# Mutating a minibinder against a NadR/Ttd14 AAA domain-containing protein

The binder covered a surface of helices and loops on a bacterial NadR/Ttd14 AAA domain-containing protein, where arginines lay alongside a tryptophan and other nonpolar side chains.

Target sequence: MRQHRRFLITGCSGGGKSTLTQALARAGYATVPEPGRRIVKEERAGSGRALPWVDPEGFARRALEMATRDLEGAGAVDTFFDRGTLDAHVALHHLTGAPVPGEWPYSQPVFCVPPWREIFVNDAERMHDFGVAEAEYRRILTALGASEVQYHIVPKLSVEERLAFVLERI

Starting minibinder, 79 residues: HEDDEDERDFRRMIQEIKELIRRFRRAKEKREFIDEEDKKELERAYKELRKYLEKYPDDEEARELLNELEELLEFLMFQ

Modelled complex:
């Protein structure tokens, strides 16, 4: 029996994962930031060979490696992960055709953020192609649906309401 | 190295990259939509400049432009 739980927050870019993760941290939960920014920081200080705009496959493999180590290194407390091995495997499948695992090393439920079409036009945070975010989201839903993992779609509500949604379901 | 054609090609590349960076900084400041083709344009510019710097690693102007492109690409990747 696992004494501490590992909750994944997955979903598309621009779906509010970092904002939700920050709210969880403020509520006192351990959180792990998404691998992507950490990888870019490391690559800019090093060779730059696995930067996502240089080698997307290499970047995704680094993300898988980092997410795996994040899980193994998590402390003896319930922890929320902003993206994880699922996100990296989905990216690798999209780029290379590599098979996606049928099960995931995260506590149930998994939380998935959707793309936000209904955000007001004047909100500067909506600066990306919605179609790209939608495609990303669909790939993640396909991976979740192909497994037996219980998951929930996080509603398009305020950060406080999204935090309540998550906490009511753990 | 001293070929007039190569020197003109480099100057054209640098000017194009400077204009590209200026355009994207204005778009960022004005909160304008940046589509996938615009992102690919930045990525291509990065790759060209990186190849140039492999041959001419001491070009300080080119290194500064590479850093500026990295900042823009990182912003677009993680916003």
């Amino acid at each position: 029996m696992r004494q501490h739980r590992r909750f994944l927050i997955t979903g598309c870019s621009g779906g509010g994962k970092s904002t939700l993760t920050q709210a969880l941290a403020r509520a006192g939960y351990a959180t792990v930031p998404e691998p992507g920014r950490r990888i870019v920081k490391e690559e800019r200080a090093g060779s730059g060979r696995a930067l996502p705009w240089v080698d997307p496959e290499g970047f995704a493999r680094r993300a898988l490696e980092m997410a795996t180590r994040d899980l193994e290194g998590a402390g003896a407390v319930d922890t929320f992960f902003d993206r994880g091995t699922l996100d990296a495997h989905v990216a690798l499948h999209h780029l290379t055709g590599a098979p996606v695992p049928g099960e995931w090393p995260y506590s149930q439920p998994v939380f998935c953020v959707p793309p936000w079409r209904e955000i007001f036009v004047n909100d500067a945070e909506r600066m990306h192609d919605f179609g790209v975010a939608e495609a990303e989201y669909r790939r993640i839903l396909t991976a979740l649906g192909a497994s037996e993992v219980q998951y929930h779609i996080v509603p398009k509500l305020s950060v406080e309401e999204r935090l309540a949604f998550v906490l009511e379901r753990i | 190295h001293e070929d007039d054609e190569d020197e003109r090609d480099f100057r054209r590349m640098i000017q194009e990259i400077k204009e590209l960076i200026r355009r994207f900084r204005r778009a960022k400041e004005k909160r304008e939509f940046i589509d996938e083709e615009d992102k690919k344009e930045l990525e291509r510019a990065y790759k060209e400049l990186r190849k140039y710097l492999e041959k001419y690693p001491d070009d300080e102007e080119a290194r500064e432009l590479l850093n500026e492109l990295e900042e823009l690409l990182e912003f677009l990747m993680f916003q």

All structures and binding effects described here were computed rather than measured.

## Round 1: M77L and F78S

M77L and F78S, in the binder's third helix, were predicted to destabilize the complex. Met77 had rested against target Pro52 and Phe59, while Phe78 had covered target Glu34, Gly36, Arg37 and Val40. Losing this nonpolar bulk may have been costly, but the mutant could not be placed reliably, so its contacts were unknown. The starting design remained the running best.

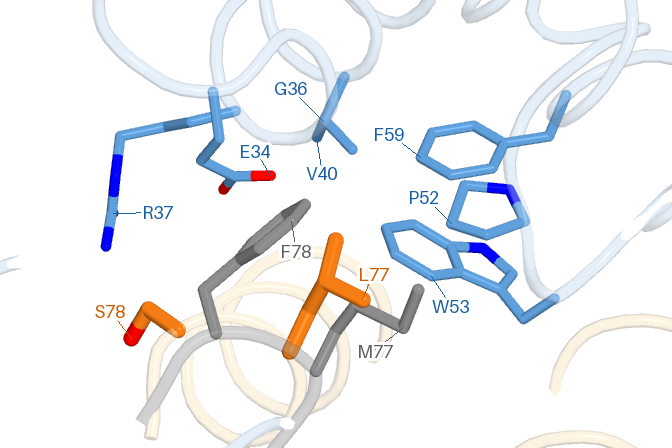
M77L and F78S, with old side chains in gray and new ones in orange, near target residues including Arg37, Val40 and Pro52 in blue. In every panel, a dashed line is a polar contact in that particular model; only those that persist from model to model count as bonds in the text.

## Round 2: F33M and I34N

The loop mutations F33M and I34N had a negative predicted effect and were dropped. Phe33 had leaned on target Asp129, whereas Met33 found no lasting partner. Asn34, like the isoleucine before it, only grazed the target. The binder also shifted, so the cost may have come from altered loop geometry.

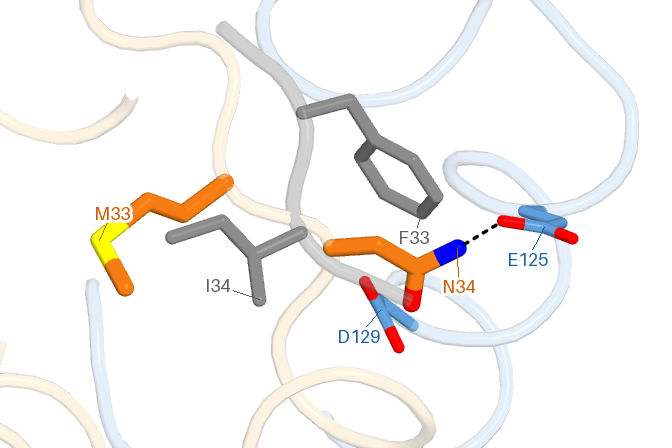
F33M and I34N near target Glu125 and Asp129, with the old binder superimposed on the new pose.

## Round 3: K47L and N67D

K47L in the second helix and N67D in the third were predicted to be neutral, leaving the running best unchanged. Binder position 47 made little contact with either side chain. Asp67 lost the hydrogen bond that Asn67 had made to target Arg44, suggesting that this bond was dispensable here.

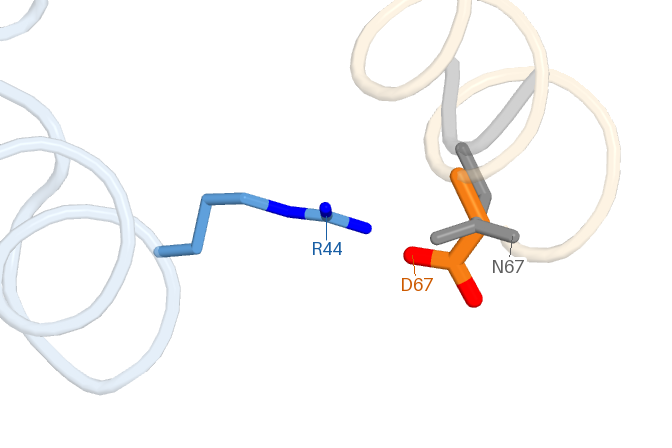
N67D beside target Arg44.

## Round 4: F33R and E74T

F33R and E74T left the predicted stability about the same and were not kept. In the loop, Arg33 replaced packing against target Asp129 with a salt bridge. In the third helix, Thr74 gave up the glutamate's salt bridge to target Arg44 and only brushed Val40. The changes may have cancelled, or each may have mattered little.

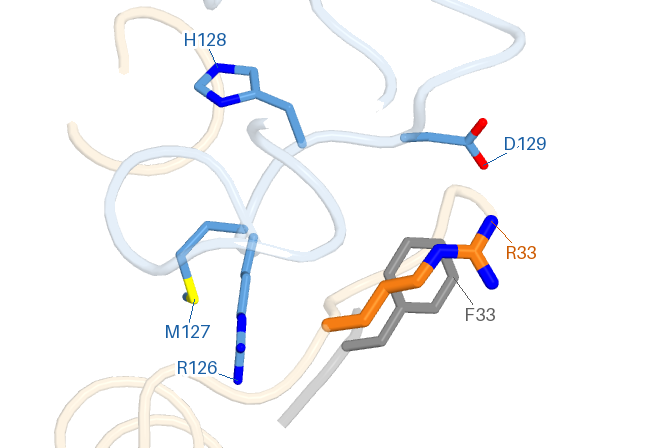
F33R near target Arg126, Met127, His128 and Asp129.

## Round 5: R50E and F78S

R50E with F78S was predicted to be strongly deleterious and was rejected. Arg50, in the binder's second helix, had hydrogen-bonded to the backbone of target Ser47 and Gly48. Glutamate cannot donate such bonds, which may have compounded the loss of the Phe78 ring. The mutant had no dependable modelled position from which to check this.

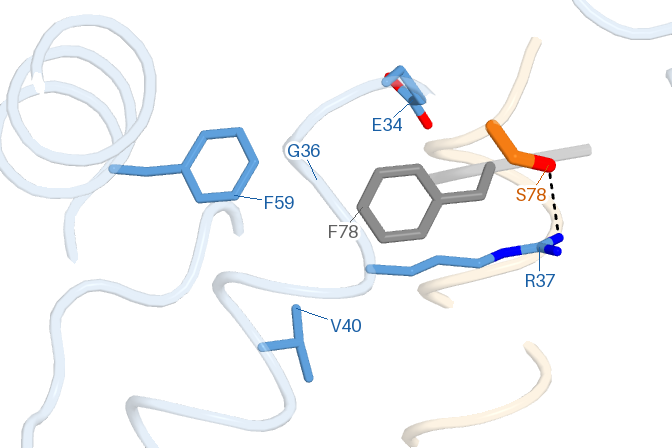
F78S amid target Glu34, Gly36, Arg37, Val40 and Phe59.

## Round 6: D35T and Y46H

D35T and Y46H were predicted to stabilize the complex, and both entered the running best. Tyr46, in the second helix, had lain against target Trp53 and Val54. The smaller histidine stayed against Trp53 and added a hydrogen bond to it. Loop position 35 had no consistent target contact before or after, so His46 was the likelier contributor, though it was not tested alone.

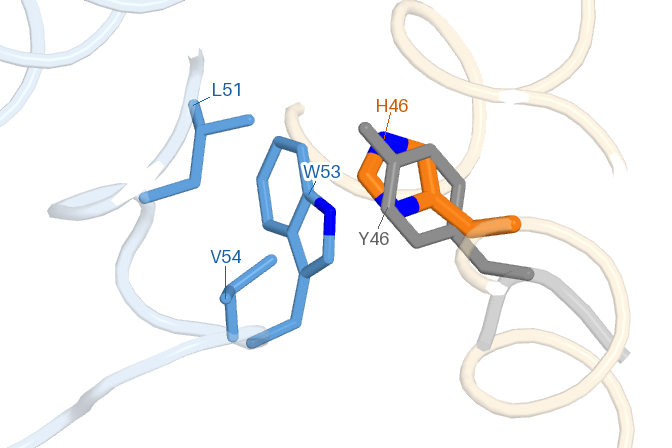
Y46H beside target Leu51, Trp53 and Val54.

## Round 7: E74T and M77Y

The predicted effect of E74T with M77Y was positive, and both were carried forward. Thr74 kept contact with target Val40 without the salt bridge to Arg44, and Tyr77 took over the methionine's packing against target Pro52 and Trp53. As the binder shifted, its Phe78 also reached target Pro52. Aromatic rings sit well against proline and tryptophan, so the pair may have improved the third helix's fit.

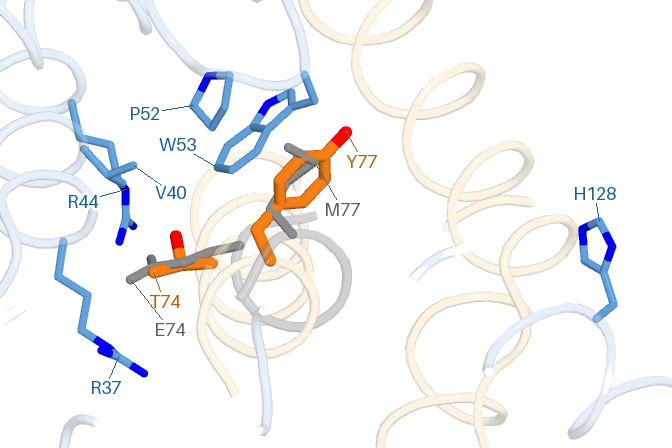
E74T and M77Y near target Val40, Arg44, Pro52 and Trp53.

## Round 8: H46Y and Q79E

H46Y and Q79E were predicted to destabilize the complex greatly, and neither was kept. Tyr46 spread across target Leu51, Trp53 and Val54 but lacked the histidine's hydrogen bond. The binder's terminal Glu79 gained a salt bridge to target Arg37, while its Glu70 and Thr74 lost packing against target Trp53 and Val40, respectively. This fitted a preference for histidine at position 46, although Q79E may have shared the blame.

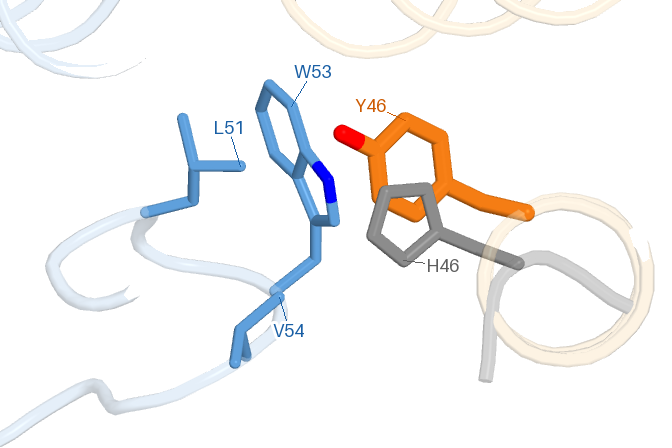
H46Y beside target Leu51, Trp53 and Val54.

## Round 9: F33Y and F78K

F33Y with F78K was predicted to be deleterious, so the running best stood. Phe78 had nestled among target Glu34, Gly36, Arg37, Val40, Pro52 and Phe59. Lys78 made only glancing contacts, plausibly because a positive charge suited neither the nonpolar residues nor the arginine. The binder moved, and Tyr33 met target His128 in place of Phe120, Arg126 and Asp129.

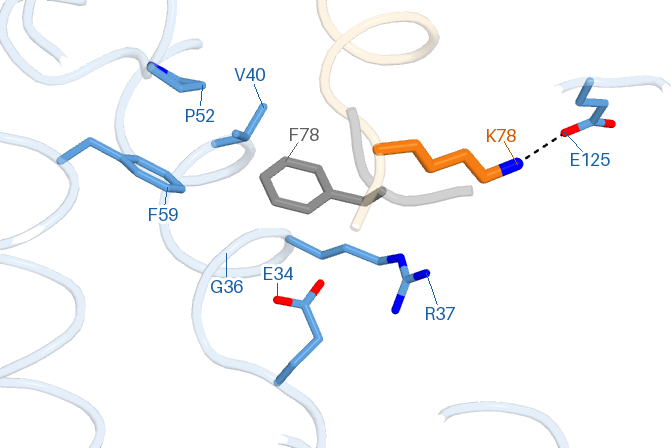
F78K with target Arg37, Val40, Pro52 and Phe59.

## Round 10: F33L and E36Q

Together, F33L and E36Q were predicted to be neutral and were not adopted. Leu33 lost the phenylalanine's contacts with target Phe120, Arg126 and Asp129. In the second helix, Gln36 removed a negative charge close to target Asp129 and settled against that residue and Val132. Relief of repulsion may have offset the lost packing.

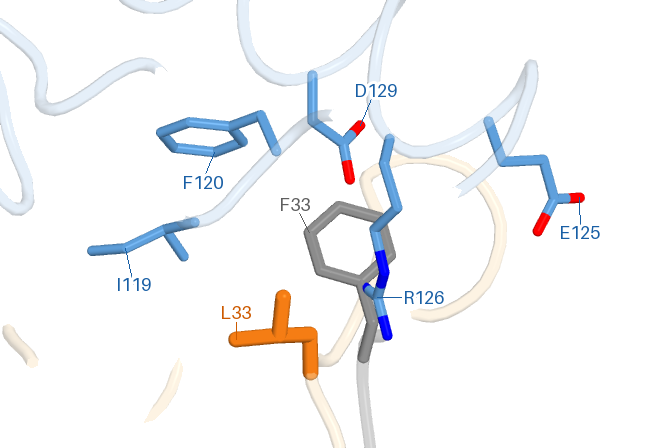
F33L near target Phe120, Arg126 and Asp129.

## Round 11: T35S and F78H

T35S and F78H had a strongly negative predicted effect and were discarded. His78 touched and hydrogen-bonded to target Arg37 but abandoned the rest of the phenylalanine's site, and the binder shifted. Ser35 lost only faint contacts with target Glu125 and Asp129. The likelier cause was that a smaller, polar ring could not replace the phenyl group.

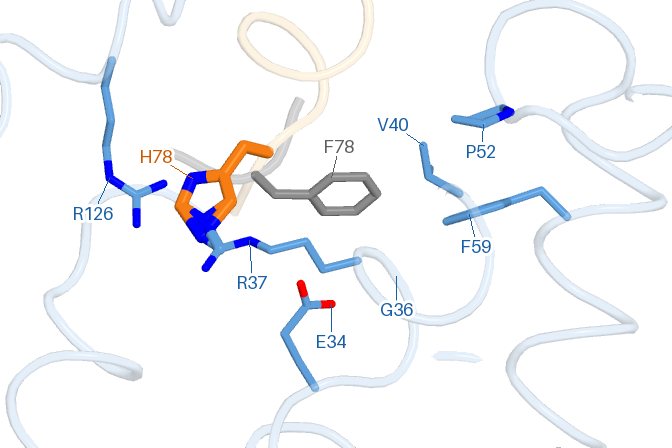
F78H with target Arg37, Val40, Pro52 and Phe59.

## Round 12: E70N and Y77F

E70N and Y77F, both in the third helix, were predicted to destabilize the complex and were set aside. Asn70 gained a hydrogen bond to target Trp53 but lost the glutamate's salt bridge to Arg44. Phe77 retained the tyrosine's contacts with target Pro52 and Trp53. The lost charge was a plausible cause, although the missing hydroxyl and a shift in pose could also have mattered.

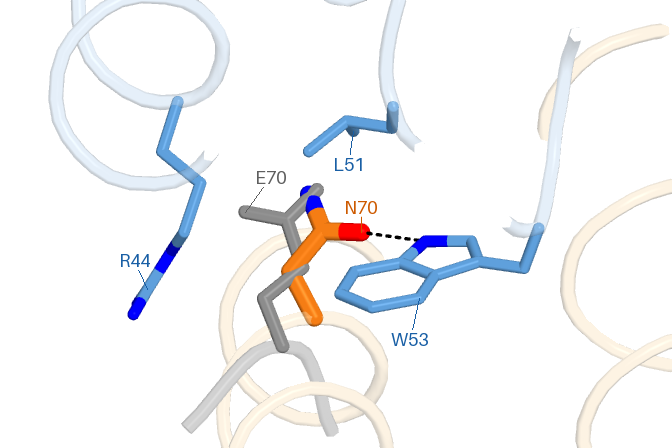
E70N near target Arg44, Leu51 and Trp53.

## Round 13: N67L and E70M

For N67L with E70M, the predicted effect was large and negative, and the running best held. Binder Asn67 had made a backbone hydrogen bond with target Arg44, and Glu70 a salt bridge. Both disappeared, although Met70 lay against target Arg44 and Leu51. Nonpolar side chains probably left the arginine's charge poorly satisfied.

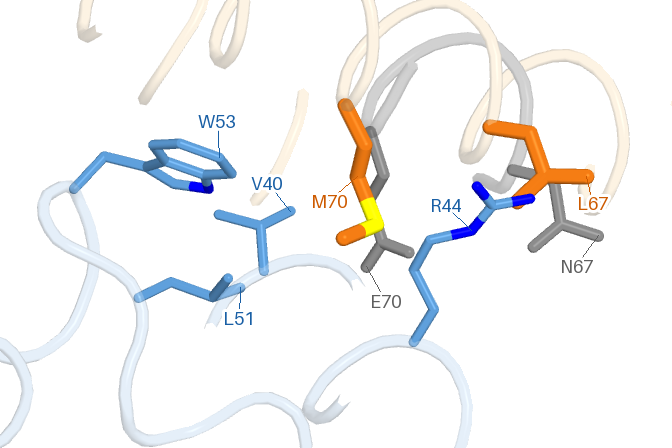
N67L and E70M near target Val40, Arg44, Leu51 and Trp53.

## Round 14: F33R and E43A

F33R and E43A were predicted to be beneficial and joined the running best. Arg33 only skimmed target Arg126 and Asp129, where phenylalanine had packed, and Ala43 in the second helix kept little of the glutamate's contact with target Trp53. Binder Arg50 regained packing against target Gly48, but the contacts did not clearly explain the gain.

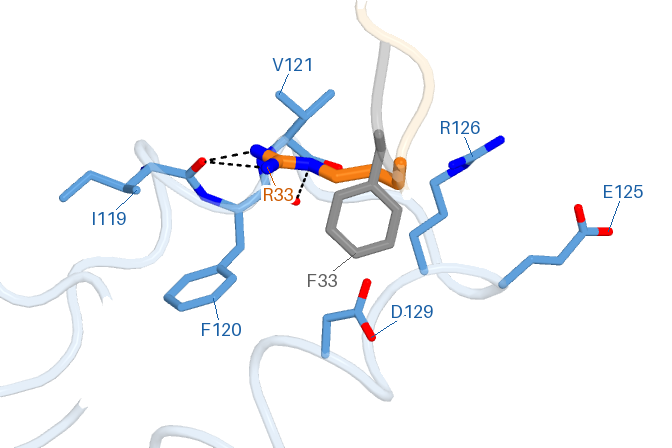
F33R near target Phe120, Arg126 and Asp129.

## Round 15: A43P and L73F

A43P with L73F was predicted to be highly deleterious and was not retained. Pro43 lost the alanine's light touch on target Trp53, while Phe73 kept the leucine's contact there and also reached target Met127. The binder shifted, its Arg50 lost a hydrogen bond to target Ser47, and its Phe78 left target Pro52. Proline may have distorted the second helix, or the larger ring may have displaced the third.

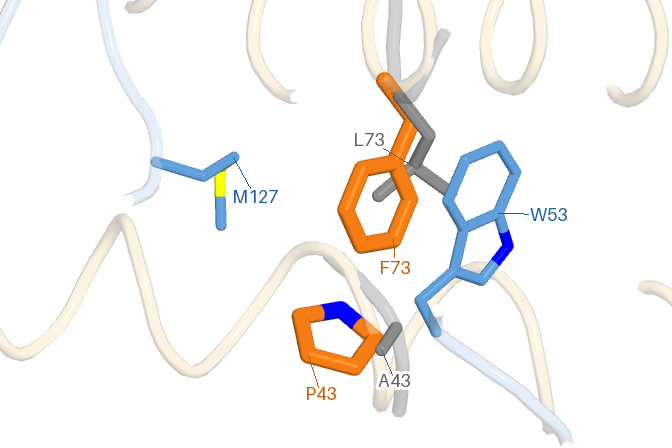
A43P and L73F with target Trp53 and Met127.

## The final design: F33R, D35T, E43A, Y46H, E74T and M77Y

The overall best came from round 14. Together, its mutations were predicted to stabilize the complex greatly relative to the start, and its interface was modelled with confidence.

Final sequence: HEDDEDERDFRRMIQEIKELIRRFRRAKEKRERITEEDKKELARAHKELRKYLEKYPDDEEARELLNELEELLTFLYFQ

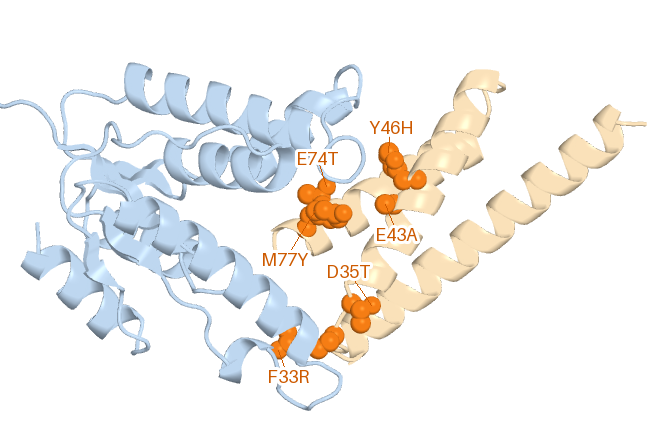
The final complex, with the target in pale blue, the binder in pale orange and the mutated side chains as orange spheres.

## What the target wants from a binder

Because mutations came in pairs, preferences at single positions remained inferences. The predictions most consistently favored binder Phe78, a nonpolar ring set against target Gly36, Arg37, Val40, Pro52 and Phe59. Around target Trp53, they favored a binder with hydrogen-bonding His46 and packing from Leu73 and Tyr77, the latter accompanied by a small Thr74 against target Val40. The best designs also kept acidic Glu70 opposite target Arg44, with polar Asn67 nearby, and Arg50 as a donor to the target backbone at Ser47 and Gly48. Binder position 33 did not need an aromatic ring.

The predictions argued against small, polar or charged replacements at binder position 78, loss of the charge at 70, charge reversal at 50, and proline in the second helix combined with extra bulk at 73.